# A nanobody on the helical face of a DUF892 family protein

How can a binder cover an oily patch that has charges all around it? The helices of this target, a DUF892 family protein from Alphaproteobacteria, posed that problem. They displayed aromatic and aliphatic side chains next to arginine, lysine and glutamate. Burying a nonpolar group is generally favorable, whereas burying a charge means stripping away its water, a cost that a suitable partner has to repay.

The target sequence, possibly one domain of the full protein, was: MTDLEDRLERFETLTAECELITQLATDSTKREFYLKLAEQCRQLAVDLRQEIATKADATKTAATKAAA

The starting binder was a nanobody (VHH) of 126 residues: QVQLVESGGGSVQAGGSLRLSCAASGNTLSDYVVGWFRQAPGKEREGVAALAVRFSITYYADSVKGRFTVSLDNAKNTVYLQMNSLKPEDTALYYCAAVRLEGLGPVDDPGGYGYWGQGTQVTVSA

A model of the two together, with the target as the first chain:
């Protein structure tokens, strides 16, 4: 849980940094690199959020079963 | 923690080609950005090319775009720099370097990379 959340934070941070560099860069080769990287990192963050949510739901379901 | 070893340097006439290799050990390169840098005598080390390995996203400096190509051989855990149409201005000591993807700063800044090879010399004669 903590490891997945740490990875999510790192990729969200990298996504935001890449997006900022893309907006501010005057060098077209760097801008293109960071634009592509931001898109890929954003998709990774989406996937990680879904995985965390899925595991949280599974944990809640298991706890409800045990209490019954 | 990854160790990097460059090879493939040498002497070539202008217009020629060379392929440099950056063999990695200790970890797979899949979560790394691999950068190629060069340093000519009396000049600062400069970024030449880079590969965000996981996504196959490439960067090339303007001075080499269209002439140099970076690629990966997954089976050998090795990144290549194919250098075509070489010019005397390409003469330099070439380094490969790596940094984890989530720790990437400016792609062409040597200070943003944590793992380095020892370098391989490329000499292009007129």
């Amino acid at each position: 849980m903590t490891d997945l959340e740490d990875r999510l934070e790192r990729f969200e941070t990298l996504t935001a940094e890449c997006e900022l560099i893309t907006q501010l860069a005057t060098d077209s080769t760097k801008r293109e690199f960071y634009l592509k990287l931001a898109e890929q990192c954003r998709q990774l963050a989406v996937d990680l959020r879904q995985e965390i949510a899925t595991k949280a739901d599974a944990t809640k379901t298991a706890a409800t079963k045990a209490a019954a | 923690q990854v160790q990097l070893v460059e090879s493939g340097g040498g002497s070539v006439q202008a217009g020629g080609s060379l392929r440099l290799s950056c063999a990695a050990s200790g970890n797979t390169l899949s979560d790394y950005v691999v950068g190629w840098f060069r340093q000519a005598p009396g000049k600062e080390r400069e970024g030449v090319a880079a590969l965000a390995v996981r996504f196959s996203i490439t960067y090339y400096a303007d001075s080499v775009k269209g002439r140099f190509t970076v690629s990966l051989d997954n089976a050998k855990n090795t990144v290549y720099l194919q250098m075509n149409s070489l010019k005397p201005e390409d003469t330099a000591l070439y380094y490969c370097a790596a940094v984890r993807l989530e720790g990437l700063g400016p792609v062409d800044d040597p200070g943003g990379y944590g793992y380095w090879g020892q370098g391989t010399q490329v000499t292009v004669s007129a």

Residues are numbered sequentially along each chain, without an antibody numbering scheme. All structures and binding changes here came from a computational model's assessment of each interface, and none was measured.

At the start, the binder's CDR2 lay against target F33, L37 and their neighbors, while its CDR3 reached from target R10 and F11 across to K30 and Y34. Each mutant carried one change and was compared with the parent, meaning the best design up to that point.

## The CDR3 loop

The first mutant, P106L, was predicted to bind better. Binder P106 had only grazed target Y34, and leucine kept that light touch while also brushing I21. Farther away, the backbone of binder Y60 gained a hydrogen bond to target T29, and framework residue K65 came to rest against the same threonine. The new contact at 106 was so slight that the benefit may have come partly from releasing proline's constraint on the backbone, letting the binder settle differently. P106L became the parent.

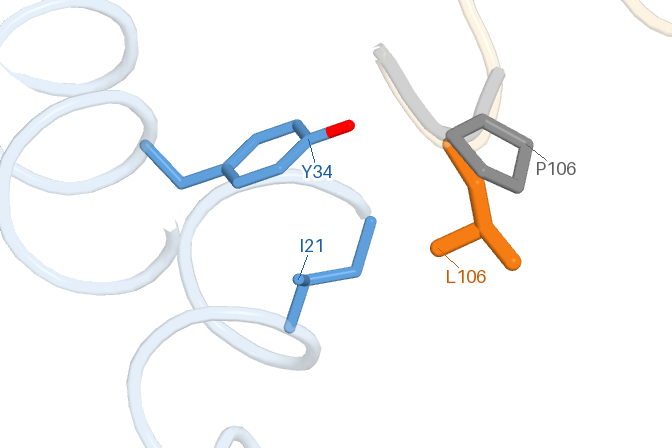
P106L is shown with target I21 and Y34, with the old side chain in gray, the new one in orange and target residues in blue. The close-ups each come from a single predicted structure, whose polar contacts are dashed; some don't hold up in repeat predictions, and the text doesn't count them.

G103D was predicted to be neutral. Neither glycine nor aspartate at this CDR3 position made a lasting contact with the target, so the added charge probably stayed in water. Binder R54 lost its packing against target L44 at no evident cost. The change was not kept.

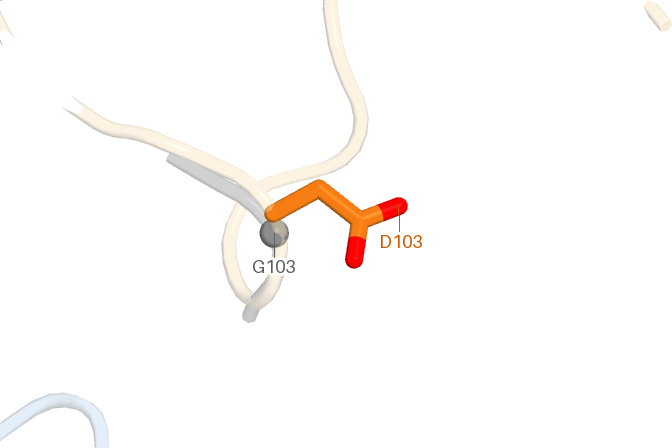
G103D is shown alone, with no target residue close enough to be drawn.

With L101E, predicted affinity decreased. The binder's leucine had nestled among target F11, L14 and L37, a wholly nonpolar group, and glutamate retained only F11. Binder R54 also slipped off target L44, and E102 off F11. A carboxylate has little to gain among hydrocarbon side chains, which probably explained the retreat. Leucine stayed.

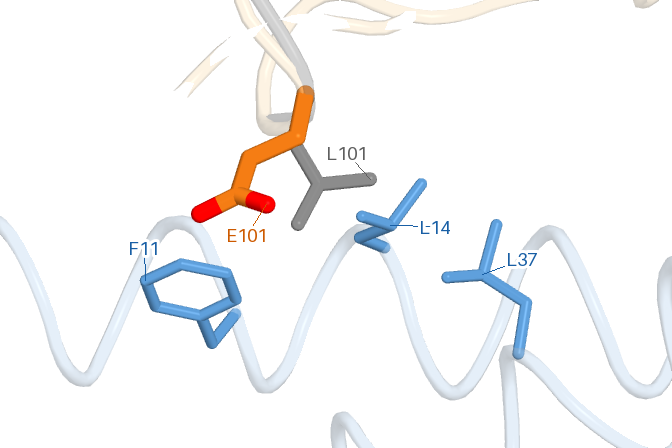
L101E is shown with target F11, L14 and L37.

L106F left predicted affinity about the same. Where the binder's leucine had brushed target I21 and Y34, phenylalanine packed more firmly on I21 but gave up Y34, and binder E102 lost contact with target F11. The position evidently had room for a ring, yet the extra bulk bought nothing overall, and the parent kept L106.

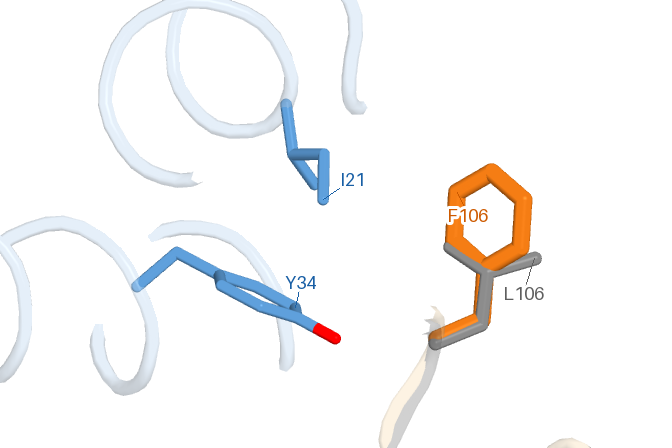
L106F is shown with target I21 and Y34.

The modelled interface was essentially unchanged by G114D. This position, late in the binder's CDR3, had no stable contact with the target before or after. As at 103, an aspartate was tolerated where it had nothing to meet, and it was not carried forward.

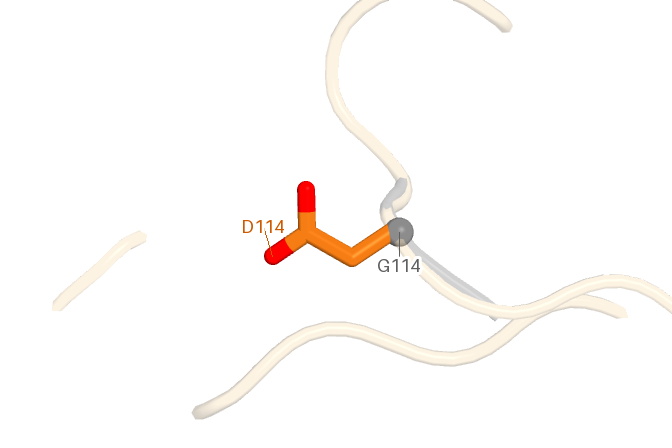
G114D is shown with no target residue near enough to appear.

V107D was predicted to be strongly deleterious. Binder V107 had packed against the rings of target F33 and Y34, with its backbone hydrogen-bonded to Y34. Aspartate held no steady contact at all, and the nanobody adopted a different pose. The likely cause was that a small charged group could not replace a nonpolar one against those rings, so valine was retained. The same amino acid had been harmless at 103 and 114, which showed how much the cost of a charge depends on its surroundings.

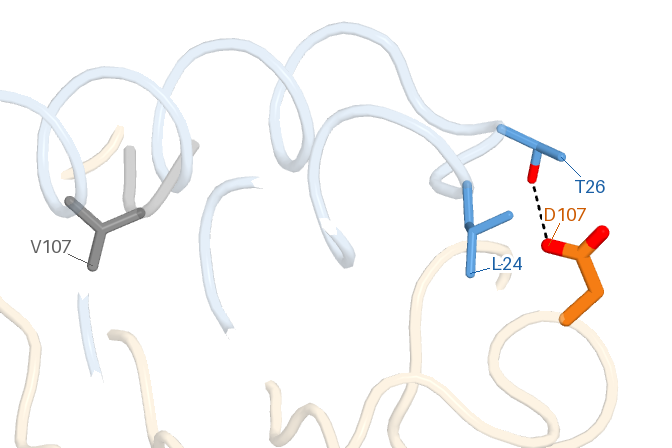
V107D is shown with target L24 and T26, with the old binder laid onto the new pose.

## The aromatic residues of CDR2

The Y59E mutant was predicted to bind worse. Binder Y59 had spread across target T29, K30 and F33. Glutamate still touched T29 and F33 but lost K30, and it formed no salt bridge with that lysine despite the opposite charge. The hydrogen bond from binder Y60 to target T29 also went, as did the packing of binder D108 on K30. The broad ring seemed to support this region in a way that a narrower, charged chain could not, and Y59 remained.

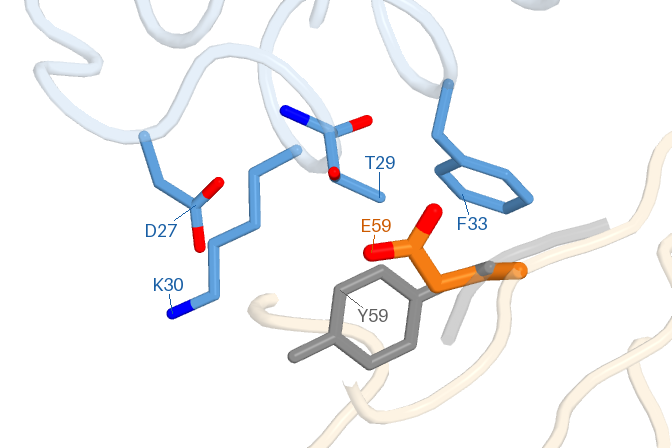
Y59E is shown with target D27, T29, K30 and F33.

The modelled interface deteriorated with F55L. The binder's phenylalanine had rested on target L37 and Q40, whereas leucine kept only Q40, and binder A52 came away from target F33. Leucine is also hydrophobic, so the shortfall was probably one of reach or shape. It was not adopted.

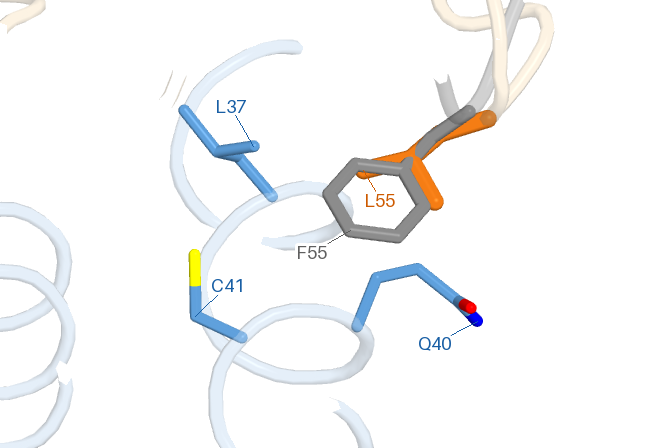
F55L is shown with target L37, Q40 and C41.

For F55N, too, predicted affinity was lower. Asparagine likewise stayed against target Q40 and lost L37, and its amide gained no hydrogen bond in return. A polar and a nonpolar replacement had now given up the same contact, suggesting that the size of the phenyl ring was what let it reach L37. The parent kept F55.

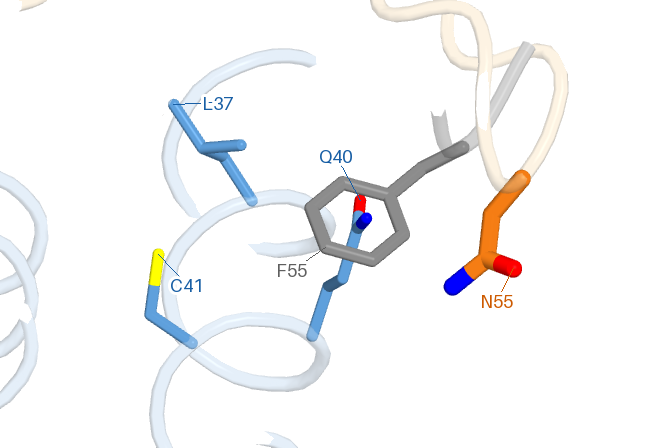
F55N is shown with target L37, Q40 and C41.

## Around the rim of the hydrophobic patch

E102W made no appreciable difference to predicted affinity. Binder E102, in CDR3, had formed a salt bridge with target R10 in the starting design, but in the current parent it simply packed on R10 and F11. Tryptophan kept R10 and lost F11, while binder F55 picked up target C41. Since such different side chains served about equally, the negative charge at 102 appeared dispensable in this parent. The change was set aside.

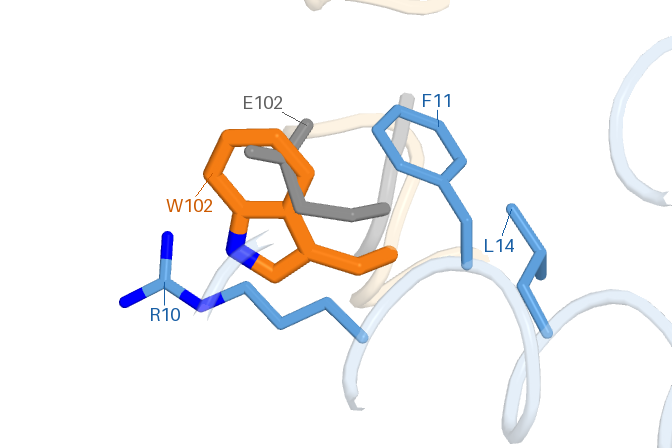
E102W is shown with target R10, F11 and L14.

R54I was predicted to be neutral. Binder R54, in CDR2, had packed on target L44 but also sat close to R7, another positive charge. Isoleucine removed both the possible repulsion and the packing, leaving no persistent contact. The two effects may have cancelled, or both may have been small. Arginine stayed in the parent.

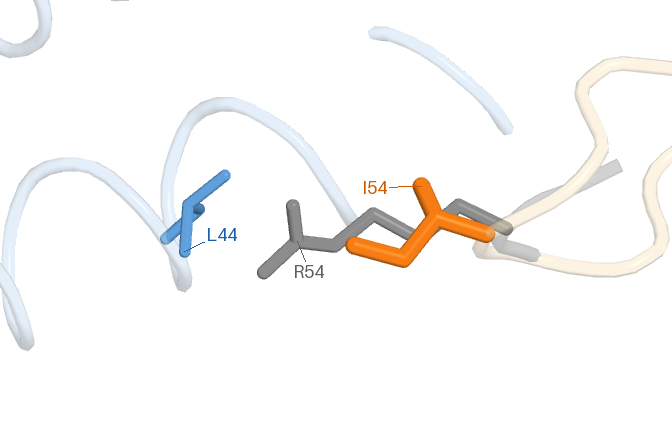
R54I is shown with target L44.

With Y59W, the mutant was predicted to bind about as well as the parent. Tryptophan covered target T29, K30 and F33 just as the binder's tyrosine had. It added a hydrogen bond to T29, but the one from the backbone of binder Y60 to T29 disappeared. A second aromatic residue thus seemed able to do the same job, without a net gain, and it was not carried forward.

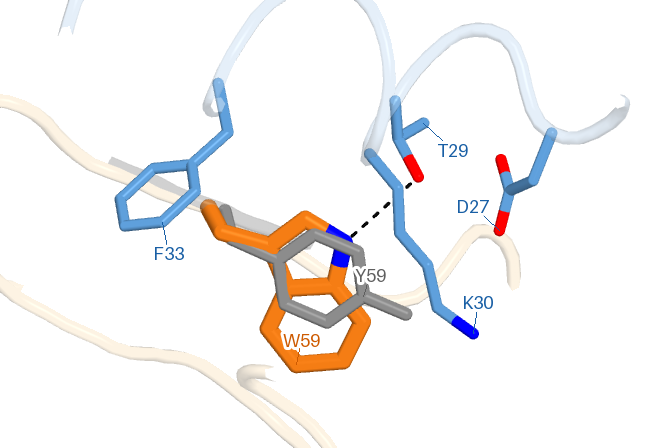
Y59W is shown with target D27, T29, K30 and F33.

Predicted affinity increased with G105I. Binder G105, in CDR3, had offered only a backbone hydrogen bond to target Y34. Isoleucine preserved that bond and added packing on L14, plausibly filling nonpolar space that glycine had left empty.

The surroundings shifted as well. Target R10 gained a salt bridge with binder D31 in CDR1 and a hydrogen bond with the backbone of binder L101, though it also came near the positive charge of binder R100. Meanwhile binder Y60 lost its bond to target T29, E102 left F11, and L104 left F33. The benefit could therefore have come from the new packing, the rearrangement or both. G105I joined P106L in the parent.

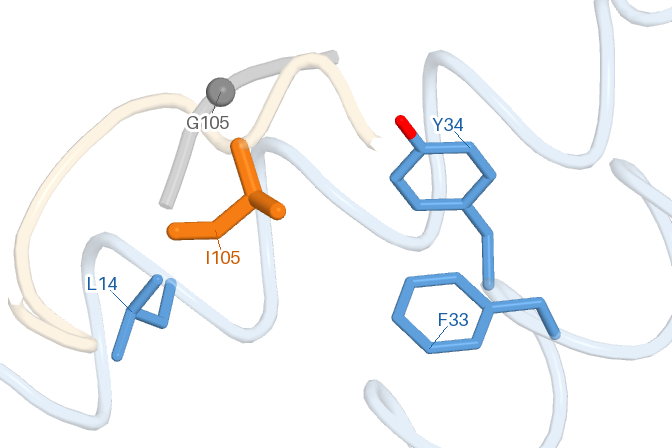
G105I is shown with target L14, F33 and Y34.

R54M was predicted to be beneficial. The binder's arginine had lain against target L44, and methionine packed on F11 instead. Binder F55 also reached F11, and binder L104 gained packing on target I21 while losing a backbone hydrogen bond to E17. Isoleucine at 54 had been neutral, so removing the charge was probably not the whole explanation. A longer, flexible nonpolar chain may have reached a ring that the branched one could not, although the two were tested in different parents. R54M was carried forward.

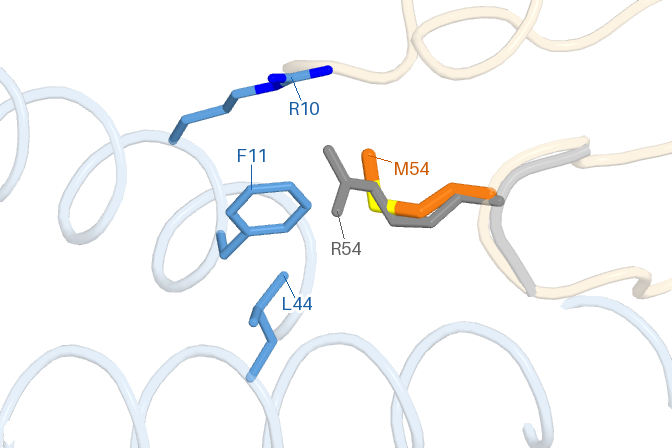
R54M is shown with target R10, F11 and L44.

## Contacts around F33 and R10

The modelled interface deteriorated sharply with V107A. In this parent, binder V107 packed on target K30, F33 and Y34. Alanine kept the backbone hydrogen bond to Y34, but its side chain touched only F33. Across the interface, target R10 lost its bonds to binder D31 and L101, and binder F55 left F11. New packing of binder L101 on F11 and L104 on F33 did not compensate. Together with V107D, this suggested that the position needed enough nonpolar volume to fill its space, and that being uncharged was insufficient. Valine was kept.

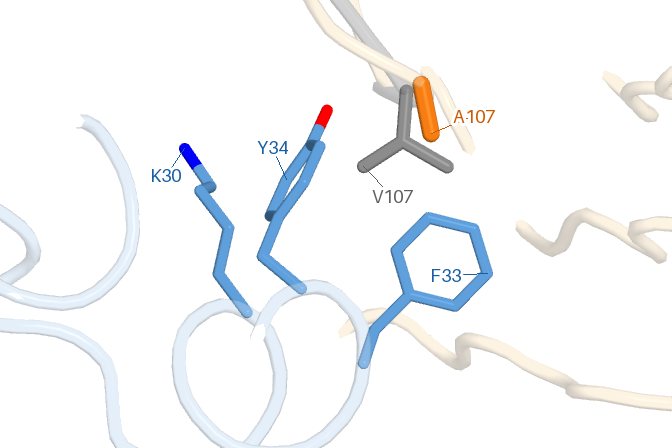
V107A is shown with target K30, F33 and Y34.

I57D was predicted to bind far worse. Binder I57, in CDR2, had been seated among target F33, K36, L37 and Q40. Aspartate formed a salt bridge with K36 and a hydrogen bond with Q40, and still touched F33, but it no longer packed on L37 or Q40. The bonds to R10 and the contact of F55 with F11 were lost again, and L104 returned to F33. Attractive as the new polar pairs looked, they probably could not repay the dehydration of a carboxylate and the loss of hydrophobic packing. I57 remained.

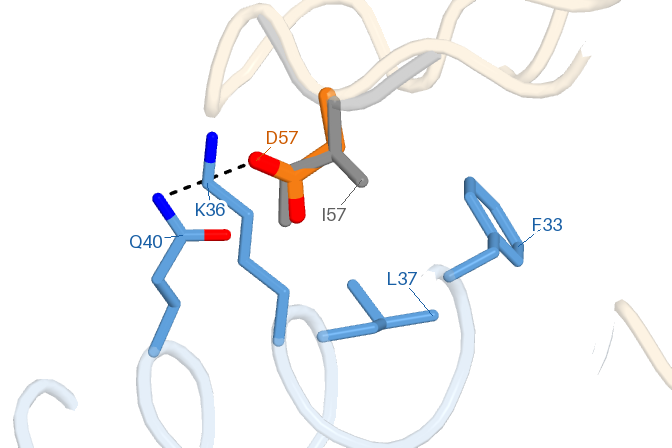
I57D is shown with target F33, K36, L37 and Q40.

Predicted affinity decreased with R100G. The only notable relation of this CDR3 arginine to the target had been its nearness to R10, a like charge, and glycine made no steady contact. Binder E102 regained a salt bridge with target R10 and L104 packed on F33, but D31 and L101 lost their bonds to R10, and F55 left F11. The direct contacts at 100 did not explain the result. Arginine may have helped shape the loop, or glycine may have made it too flexible. The parent kept R100.

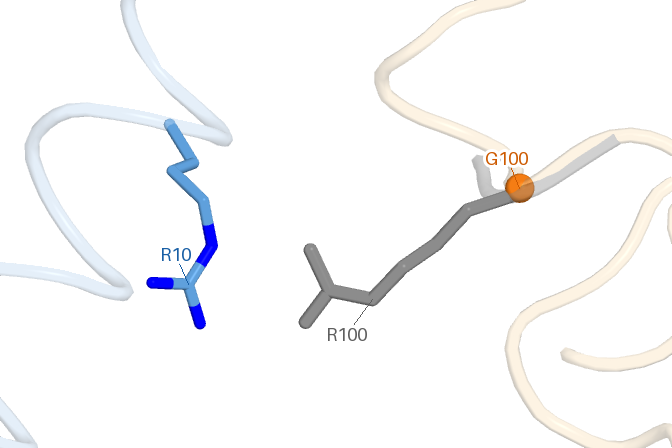
R100G is shown with target R10.

Y59M was predicted to be strongly deleterious. Methionine touched target T29, K30 and F33, as the binder's tyrosine had, and binder K65 even gained a hydrogen bond to T29. The local contacts therefore gave little explanation, although the results with glutamate and tryptophan were also consistent with a need for a flat ring here. Once more L104 moved onto F33, while the D31 and L101 bonds to R10 and the F55 contact with F11 vanished. The recurrence of this pattern after changes at widely separated positions suggested an arrangement that depended on the fit of the whole binder. Tyrosine stayed.

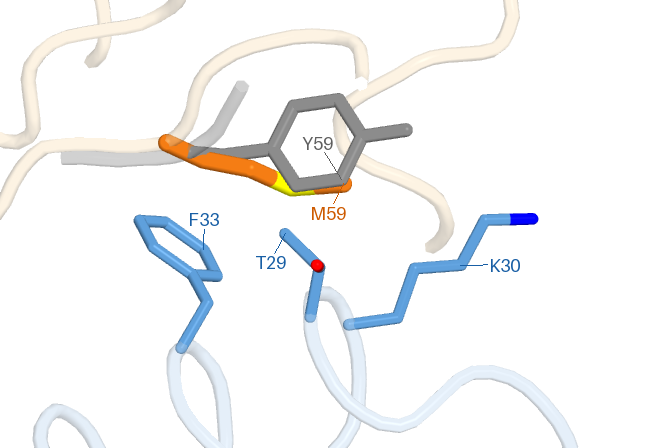
Y59M is shown with target T29, K30 and F33.

## What this target wants from a binder

The best design overall was P106L+G105I+R54M. It was predicted to bind far better than the starting nanobody, and its interface was modelled with confidence.

Its sequence was: QVQLVESGGGSVQAGGSLRLSCAASGNTLSDYVVGWFRQAPGKEREGVAALAVMFSITYYADSVKGRFTVSLDNAKNTVYLQMNSLKPEDTALYYCAAVRLEGLILVDDPGGYGYWGQGTQVTVSA

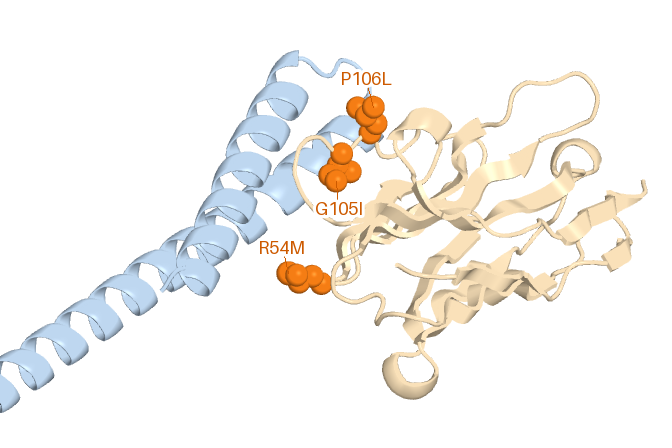
The whole final complex is shown with the target in pale blue, the binder in pale orange and the side chains that differ from the start as orange spheres.

The predictions favored close nonpolar coverage of target F11, L14, F33, Y34 and L37. In CDR3, that meant leucine at 101 against L14 and L37, isoleucine at 105 against L14, and valine at 107 against F33 and Y34, with the backbones of 105 and 107 hydrogen-bonded to Y34. Leucine or phenylalanine suited 106, near target I21. In CDR2, they favored methionine at 54 reaching F11, phenylalanine at 55 and isoleucine at 57 covering L37 and Q40, and tyrosine or tryptophan at 59 across T29, K30 and F33.

In the favored model, salt bridges lay around this patch, joining binder D31 to target R10 and binder D108 to target K30, though neither aspartate was changed to test its worth. Binder positions 102, 103 and 114 tolerated the substitutions tried. The predictions argued against acidic residues at 57, 59, 101 and 107, even where one formed a salt bridge, against smaller side chains at 55, 59 and 107, and against replacing R100 with glycine merely to remove a like charge.